Q: The target here is a protein-disulfide isomerase from Streptomyces, and the binder is a nanobody of 117 residues. These are the two chains at the outset.
Target sequence: MSDSTSAAPVVLDVWCDLECPDCHLALSDVHALRARYDGRLEVRLRHFPLDKHKHAYAAAQAAEEAAVQGHGWPYVEALLGRTDGLGRDGEPVLLDVARELGLDAEEFDTALIDGRHLLIVDADHAEGKAIGVTGTPTYVIGDERLDGGKSQEGLRERIEEIADRLLAGRG
Starting nanobody: QVQLQESGGGLVQPGGSLRLSCAASGSISNFRYTGWYRQAPGKQRELVAAIASSGVTLYADSVKGRFTISRDNAKNTVYLQMNSLKPEDTAVYYCTAIGWNFGDAYWGQGTQVTVSS

Predicted structure:
């Protein structure tokens, strides 16, 4: 049975709020999953800014601009390491991370106010609500939605079980 | 290398209607979101409407109840039906599509809508 030339990766959607400390804790699981599956698992960031986090919506737009500039995941990872600072200080933290990564700071600042990334953040948020996301991080893989709001080891194991099943079923 | 081409813009009187079309050179069923932005002279661009691959729709508050986004996957076309047009709807309307890869976005060249007289 051939599985290497025609197989698309299994997709893991991670619904995140970039001001959420639990999403920061989720990064170690994301890194472990990527290492285990070596490209057979594609991790996608889905935006779910929570109402209680007043800077999360701006942070999601900032991550999209960083991605346009070629540094999406490095930006997300750096920003998630600073959730306390983001909550306290807001937009200056977003710009500080952009500068530390060498992004075009003027274009970055413009992107935070001109609405160019409103679509993806608003549409992700609406879609997340429609599929039953209520907190972050939430993992979606195959037809399963898994609430990962706490650091529970069993959750990564469940994701691995589902991923392994989906990969075995692909020809 | 998807190309997006808008059409259907023009001059219309207040209260009138227009239907914008956005034709894609590739399959629109492969996009995470497709939608419309607009930009008036001297203003920032703003979201008008979007439709997800799942069919979920999103509208700006200023157009809810007046505009309807839809798509025809067989024709690789996204539509914006604009009813009860107002002078403040005057803008260049851009079609956009967002792919599944982080940072994967495409834009059309824009079509002018003018609501005047």
């Amino acid at each position: 049975m051939s599985d290497s030339t025609s197989a698309a990766p299994v997709v893991l959607d991670v619904w995140c709020d970039l001001e959420c400390p639990d999403c920061h804790l989720a990064l170690s699981d994301v890194h472990a999953l990527r290492a285990r599956y070596d490209g057979r698992l594609e991790v996608r960031l889905r935006h779910f800014p929570l109402d209680k986090h007043k800077h999360a919506y701006a942070a999601a737009q900032a991550a999209e601009e960083a991605a346009v500039q070629g540094h999406g995941w490095p930006y997300v990872e750096a920003l998630l390491g600073r959730t306390d600072g983001l909550g306290r200080d807001g937009e200056p933290v977003l710009l500080d991370v952009a500068r530390e990564l060498g992004l075009d700071a003027e274009e970055f600042d413009t992107a935070l106010i001109d609405g160019r990334h409103l679509l993806i953040v608003d549409a992700d948020h609406a879609e997340g609500k429609a599929i039953g996301v209520t907190g972050t991080p939430t993992y979606v893989i195959g037809d399963e939605r898994l609430d990962g709001g706490k650091s529970q080891e069993g959750l990564r194991e469940r994701i691995e079980e589902i991923a392994d099943r989906l990969l075995a079923g692909r020809g | 290398q998807v190309q997006l081409q808008e059409s259907g813009g023009g001059l219309v009187q207040p209260g009138g209607s227009l239907r914008l079309s956005c034709a894609a050179s590739g399959s629109i069923s492969n996009f995470r979101y497709t939608g419309w932005y607009r930009q008036a002279p001297g203003k920032q661009r703003e979201l008008v409407a979007a439709i997800a691959s799942s069919g979920v729709t999103l509208y700006a508050d200023s157009v809810k109840g007046r505009f309807t986004i839809s798509r025809d996957n067989a024709k690789n076309t996204v539509y914006l039906q604009m009813n009860s047009l107002k002078p403040e709807d005057t803008a260049v309307y851009y079609c956009t599509a967002i792919g599944w890869n982080f940072g994967d976005a495409y834009w059309g060249q824009g079509t002018q809508v003018t609501v005047s007289s």
What is this target, and where does the nanobody sit on it?

A: Enzymes of this family help proteins form and rearrange disulfide bonds, and the sequence shown may be one domain of the whole. The site combines a strand carrying Arg44, Leu45 and Arg46 with helical surface around Ala63, Glu64, Ala67, Trp73 and Val76, and a second helical patch with Leu119, Ile120, Ala123 and Asp124. It is therefore largely greasy, with charges of both signs around it. On the nanobody, CDR3 covers the strand and the first patch, while CDR1 and CDR2 lie nearer the second. Numbering simply counts along each chain, so nanobody positions do not follow an antibody scheme. Every structure and effect discussed here is a structure prediction model's expectation, not a measurement, and real binding may differ.

Q: The first candidate is I98L + F102Y, both in CDR3. What do the old residues do, and what happens?

A: In the starting design, Ile98 packs against the target's Leu119 and Ile120, while Phe102 fills a pocket formed by Leu45, Ala63, Glu64, Ala67, Gly72, Trp73 and Val76. The pair is predicted to bind much more tightly, so both mutations enter the working design. The nanobody's pose shifts. Tyr102 keeps most of the pocket contacts and adds hydrogen bonds to His47 and Glu64, plus backbone pairing with Gly72 and Trp73. Leu98 makes only light contacts, and the nanobody's Arg32 trades a salt bridge with Asp124 for one with Glu64. A likely reason is that tyrosine adds a polar group to an aromatic ring that already fits, though the two mutations are not separated.

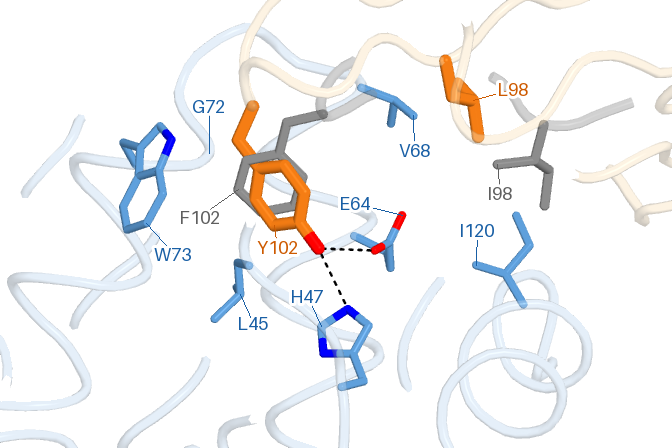
Candidate I98L + F102Y beside the target's Leu45, His47, Glu64, Val68, Gly72, Trp73 and Ile120, with the old side chains in gray, the new ones in orange and the target residues in blue. Dashes in these pictures mark polar contacts in a single prediction; the text counts only contacts that most of the models share.

Q: Next comes R32K + A52L, one mutation in CDR1 and one in CDR2. How does it compare with the working design?

A: Arg32 forms a salt bridge with the target's Glu64, and Ala52 has no lasting contact. Predicted affinity increases by a large margin, and both mutations are carried forward. Lys32 now bridges both Glu64 and Asp124, and Leu52 lightly touches Ile120 and Ala123. Some contacts disappear, including a hydrogen bond from the nanobody's Tyr33 to Asp124. The gain plausibly reflects a positive charge shared between two acidic residues, perhaps helped by a larger greasy side chain at 52; the pair leaves their shares unresolved.

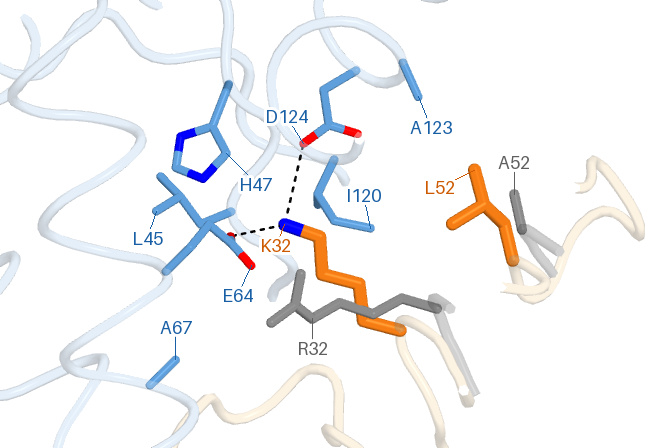
Candidate R32K + A52L near the target's Leu45, His47, Glu64, Ala67, Ile120, Ala123 and Asp124.

Q: What about F31M + G103N, in CDR1 and CDR3?

A: Phe31 has no steady contact with the target, and Gly103 only grazes Gly70. Computed binding goes up, clearly though less dramatically than before, and the working design takes on both mutations. Met31 still has no steady contact. Asn103, by contrast, uses its side chain to hydrogen-bond with the backbone of Gly72 and Trp73. That makes Asn103 the likelier contributor, since glycine has no side chain to offer, but neither mutation is tested alone.

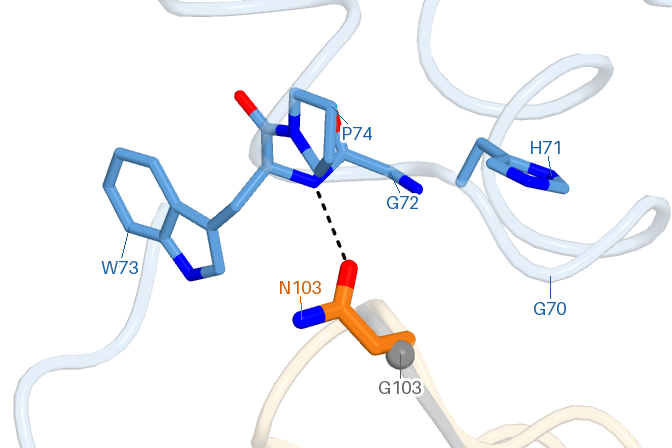
Mutation G103N beside the target's Gly70, His71, Gly72, Trp73 and Pro74.

Q: The next candidate is N101G + Y102D, two neighbors in CDR3. What is at stake there?

A: Asn101 makes a backbone hydrogen bond to the target's Trp73, and Tyr102 holds the pocket through packing, hydrogen bonds to His47 and Glu64, and backbone pairing with Gly72. Predicted affinity stays about level, so the working design is unchanged. Asp102 packs only on Trp73, and Gly101 has just a light contact with it. Trp100 picks up a backbone hydrogen bond to Trp73, and Asn103 pairs with Gly70 through its backbone. These new links may offset part of the loss, but the contacts do not really explain why giving up so much costs so little.

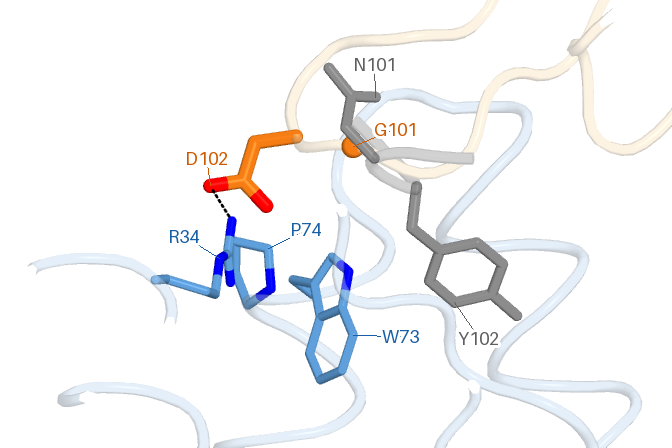
Candidate N101G + Y102D near the target's Arg34, Trp73 and Pro74, with the earlier binder laid onto the new pose.

Q: Now N30S + Y102W. Does a larger ring suit the pocket?

A: Asn30, in CDR1, hydrogen-bonds to the target's Arg44, while Tyr102 plays the role just described. The candidate is predicted to bind more weakly, and it is set aside. Trp102 still packs on Leu45, His47, Ala63, Ala67, Gly72 and Val76 and keeps the backbone pairing, but loses the side-chain hydrogen bonds to His47 and Glu64. Ser30 lightly touches Arg44, and Asn103 no longer bonds to the backbone of Gly72 and Trp73. The likely cost is in lost polar contacts rather than lost greasy ones, with the share of each mutation unknown.

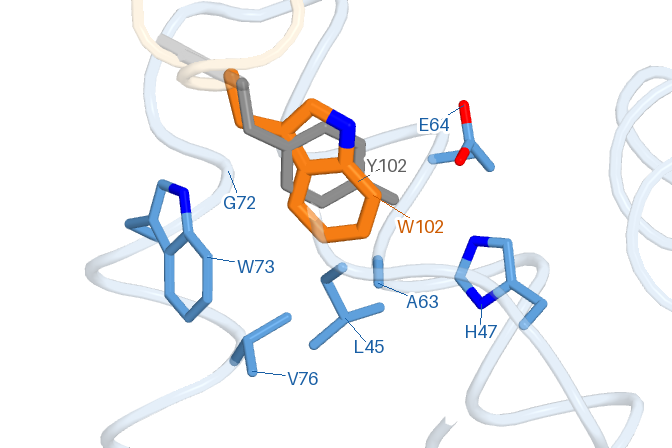
Mutation Y102W beside the target's Leu45, His47, Ala63, Glu64, Gly72, Trp73 and Val76.

Q: Consider Y33R + A105K, which places a positive charge in CDR1 and another in CDR3.

A: Tyr33 packs on the target's Ile120, and Ala105 packs on Val68. This pair is predicted to diminish binding severely, so the working design stands. Yet Arg33 gains a salt bridge with Glu64 and still packs on Ile120, and Lys105 reaches Val68, Gln69 and Gly70. On the other side, Leu47 leaves Ile120 and Trp107 loses its hydrogen bond to the backbone of Val68. The contacts leave the size of the drop largely unexplained; a new salt bridge evidently does not guarantee a better prediction.

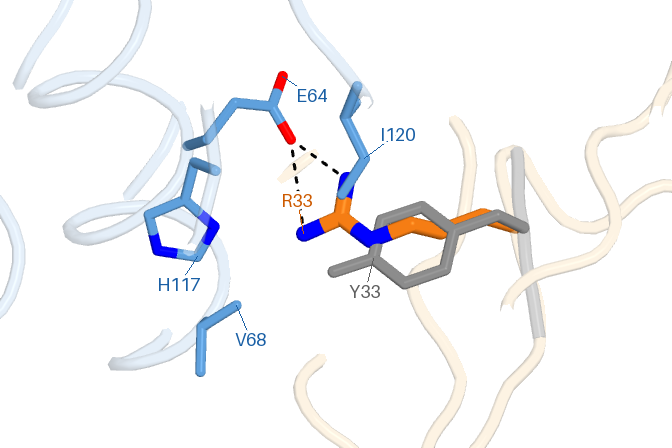
Mutation Y33R near the target's Glu64, Val68, His117 and Ile120.

Q: And L52V + L58S, both in CDR2?

A: Leu52 lightly touches the target's Ile120 and Ala123, and Leu58 packs on Leu119, Ile120 and Ala123. Predicted affinity falls steeply, and neither mutation is kept. Val52 grazes Ile120 alone, while Ser58 packs only on Leu119. Leu47 also moves off Leu119 and Ile120 onto Arg116. Serine is small and polar, so it probably covers this greasy patch poorly, although the valine may add to the loss.

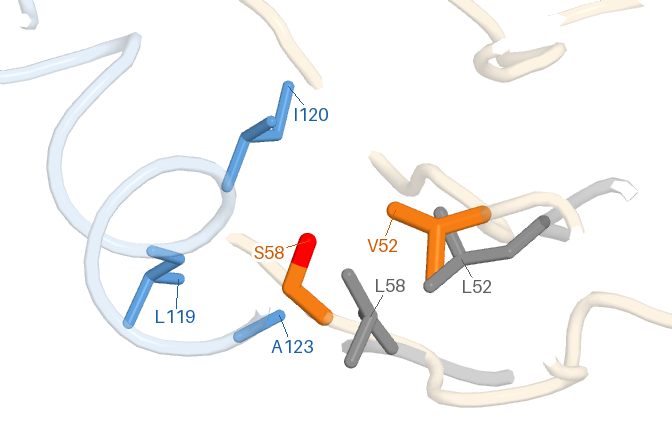
Candidate L52V + L58S near the target's Leu119, Ile120 and Ala123.

Q: How does A50W + W100D fare, with a tryptophan arriving in CDR2 and another leaving CDR3?

A: Ala50 sits lightly against the target's Ile120, and Trp100 packs on Glu42, Arg44 and Arg46. Computed binding goes down sharply, leaving the working design in place. The nanobody takes up a different pose, in which Trp50 packs on Leu119, Asp122 and Ala123 while Asp100 has no steady contact. Aspartate lacks the broad aromatic surface that covered the strand, which may matter here, but the bulky Trp50 could equally be what displaces the nanobody.

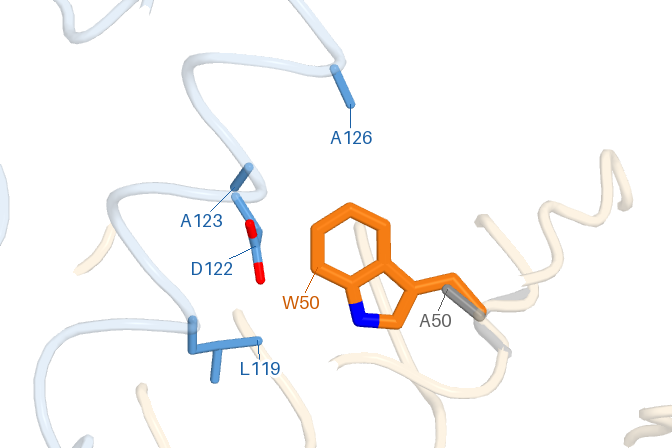
Mutation A50W near the target's Leu119, Asp122, Ala123 and Ala126, with the earlier binder laid onto the new pose.

Q: Y33F + L58V looks gentler on paper. What do these positions do, and does the change hold?

A: Tyr33 packs on the target's Ile120, and Leu58 covers Leu119, Ile120 and Ala123. The candidate is predicted to bind far more weakly and is not carried forward. Again the pose differs: Phe33 lands on Leu119, Asp122 and Ala123, and Val58 packs on Ala126. Valine is smaller than leucine and may fill the patch less well, but the contacts do not show which mutation drives the move.

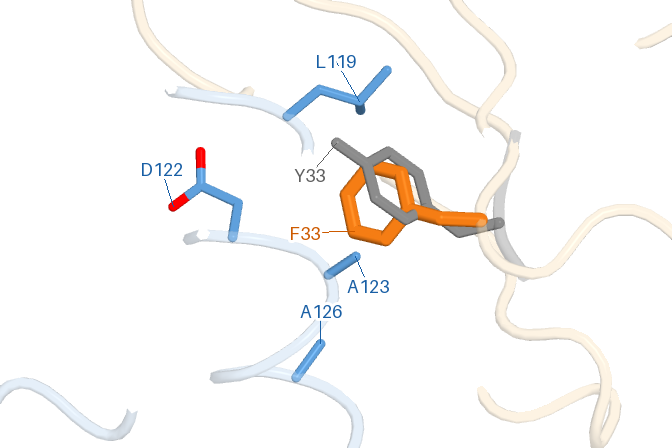
Mutation Y33F near the target's Leu119, Asp122, Ala123 and Ala126, with the earlier binder laid onto the new pose.

Q: What of W100Q + A105F, both in CDR3?

A: Trp100 lies over the target's Glu42, Arg44 and Arg46, and Ala105 rests on Val68. Predicted affinity decreases greatly, and the working design remains as it is. The model cannot place this candidate with confidence, so no new contacts can be read. Glutamine gives up the aromatic surface at 100 and phenylalanine adds bulk at 105; either could plausibly be at fault.

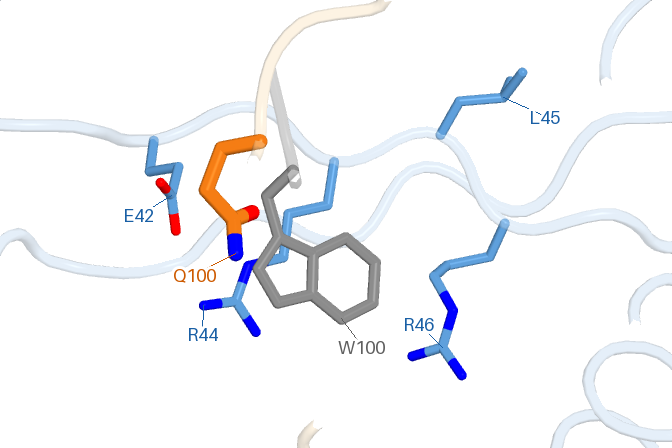
Mutation W100Q near the target's Glu42, Arg44, Leu45 and Arg46, with the variant laid onto the earlier design's pose.

Q: Then Y33F + Y102F, which removes just a hydroxyl from each tyrosine?

A: Tyr33 packs on the target's Ile120, and Tyr102 combines its pocket packing with hydrogen bonds to His47 and Glu64. The pair is predicted to weaken binding by a wide margin, and both tyrosines stay. Phe33 still packs on Ile120, and Phe102 keeps all the packing and the backbone pairing. What vanishes is the hydrogen bonding to His47 and Glu64, so the loss of polar partners at 102 is a reasonable suspect, with a contribution from 33 still possible.

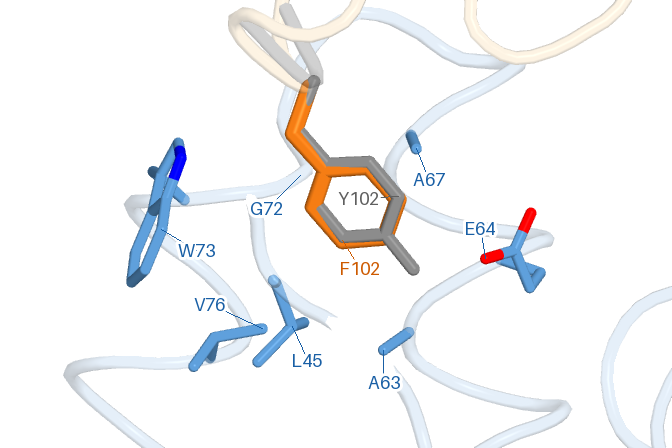
Mutation Y102F beside the target's Leu45, Ala63, Glu64, Ala67, Gly72, Trp73 and Val76.

Q: The following candidate is L58I + A105L. What changes in CDR2 and CDR3?

A: Leu58 packs on the target's Leu119, Ile120 and Ala123, and Ala105 on Val68. Predicted affinity drops heavily, so the working design keeps its leucine and alanine. Ile58 loses Ala123, while Leu105 still packs on Val68. Elsewhere, Lys32 loses its bridge to Asp124, and the side chains of Asn103 and Trp107 lose hydrogen bonds to the target's backbone. A different side-chain shape at 58 or extra bulk at 105 may disturb the fit; the pair cannot say which.

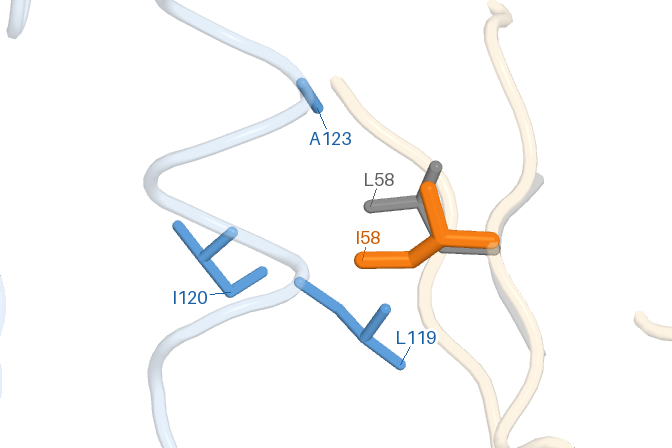
Mutation L58I near the target's Leu119, Ile120 and Ala123.

Q: And Y33K + Y102F, with a lysine now at 33?

A: The old contacts are familiar: Tyr33 on the target's Ile120, and Tyr102 in the pocket with its bonds to His47 and Glu64. Computed binding is much lower, and the working design does not change. Lys33 forms a salt bridge with Glu64 and still packs on Ile120. Phe102 keeps its packing but not those two hydrogen bonds, Leu47 leaves Leu119 and Ile120, and Leu58 leaves Ala123. The added charge probably does not make up for the lost polar and greasy contacts.

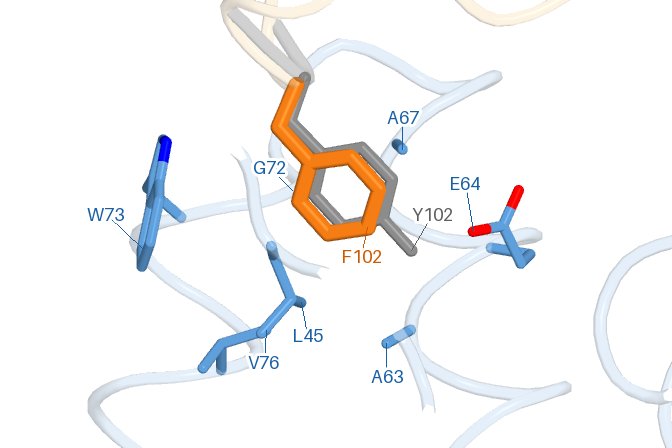
Mutation Y102F, here paired with Y33K, beside the target's Leu45, Ala63, Glu64, Ala67, Gly72, Trp73 and Val76.

Q: How about Y33P + L98F?

A: Tyr33 packs on the target's Ile120 and Leu98 on Ala67. The candidate is predicted to bind far less tightly, so it goes no further. No reliable pose emerges, and the new contacts remain unknown. Proline lacks tyrosine's aromatic ring and phenylalanine is bulkier than leucine, so either could upset the fit.

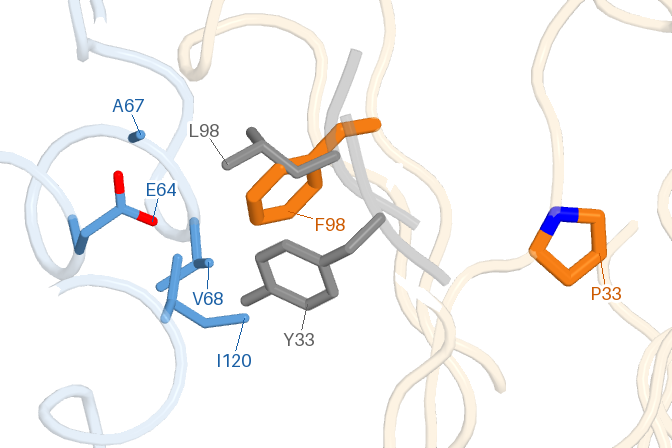
Candidate Y33P + L98F near the target's Glu64, Ala67, Val68 and Ile120, with the variant laid onto the earlier design's pose.

Q: Next, L58I + L98W. What does the tryptophan find?

A: Leu58 covers the target's Leu119, Ile120 and Ala123, and Leu98 packs on Ala67. Predicted affinity falls far below that of the working design, which is retained. Trp98 packs on Glu64, Val68 and His117, but Ile58 again loses Ala123. Lys32 loses Asp124, Tyr102 its backbone pairing with Gly72, and Asn103 its bond to the backbone of Trp73. The larger ring may gain its contacts at the expense of neighboring ones, though Ile58 could share the blame.

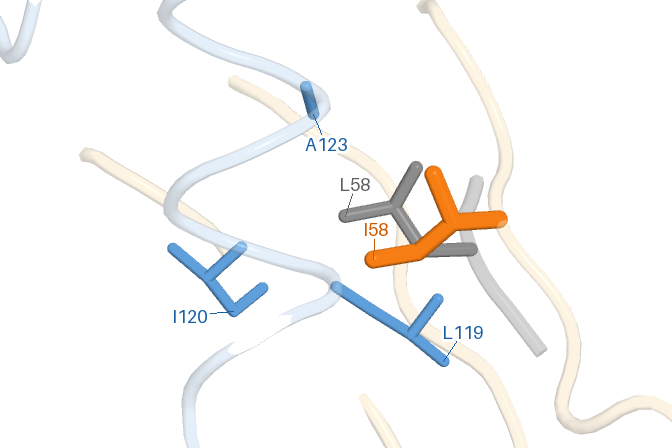
Mutation L58I, here paired with L98W, near the target's Leu119, Ile120 and Ala123.

Q: What does N30S + Y102R do?

A: Asn30 hydrogen-bonds to the target's Arg44, and Tyr102 fills the pocket. The pair is predicted to reduce binding drastically, and the working design stays put. The pose changes: Arg102 bridges Glu64 and Asp124 but sits close to the like-charged Arg46, and Ser30 has no steady contact. Since N30S also accompanies the milder loss with Trp102, arginine appears the worse choice at 102, probably because its charge suits a greasy pocket poorly.

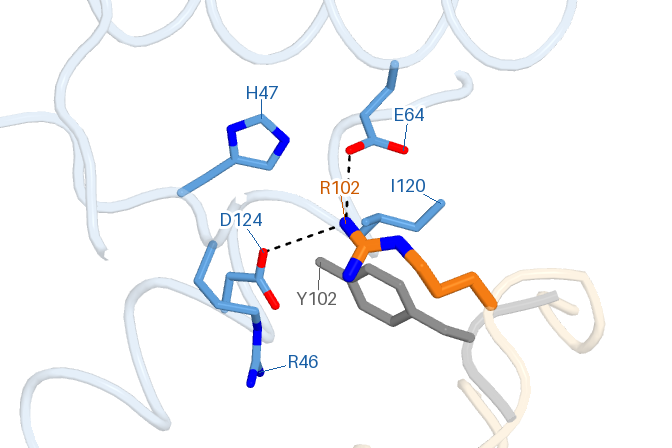
Mutation Y102R near the target's Arg46, His47, Glu64, Ile120 and Asp124, with the earlier binder laid onto the new pose.

Q: Which design is the best overall, then?

A: It is the one reached with F31M + G103N, which also carries R32K, A52L, I98L and F102Y. It is predicted to bind much more tightly than the starting nanobody, in a confidently modelled pose.
Best design: QVQLQESGGGLVQPGGSLRLSCAASGSISNMKYTGWYRQAPGKQRELVAAILSSGVTLYADSVKGRFTISRDNAKNTVYLQMNSLKPEDTAVYYCTALGWNYNDAYWGQGTQVTVSS

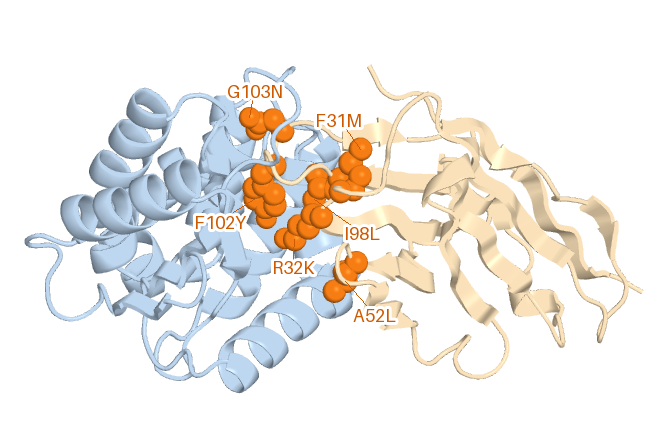
The whole complex of the best design, with the target in pale blue, the nanobody in pale orange and the side chains that differ from the start shown as orange spheres.

Q: What does this target want from a binder?

A: The predictions favor an aromatic residue with a polar group at 102: tyrosine fills the pocket around Leu45, Ala67 and Trp73 while bonding to His47 and Glu64. Phenylalanine, tryptophan and arginine all come in weaker candidates, whereas aspartate, paired with N101G, roughly holds level for reasons the contacts do not settle. Beside it, Asn103 appears useful for reaching the target's backbone at Gly72 and Trp73.

At 58, the predictions favor leucine, which covers the greasy patch of Leu119, Ile120 and Ala123; isoleucine, valine and serine each appear only in much weaker pairs. Tyrosine at 33 looks similarly hard to replace, as phenylalanine, lysine, arginine and proline all accompany large predicted losses. Trp100 seems to suit the strand at Glu42, Arg44 and Arg46 better than aspartate or glutamine, and a positive charge at 32 can meet Glu64 and Asp124.

What to avoid, on these predictions, is bulk at 98 or 105 and extra positive charge at 33 or 102, even where it finds an acidic partner. All of these mutations are tested in pairs, so each lesson about a single position remains tentative.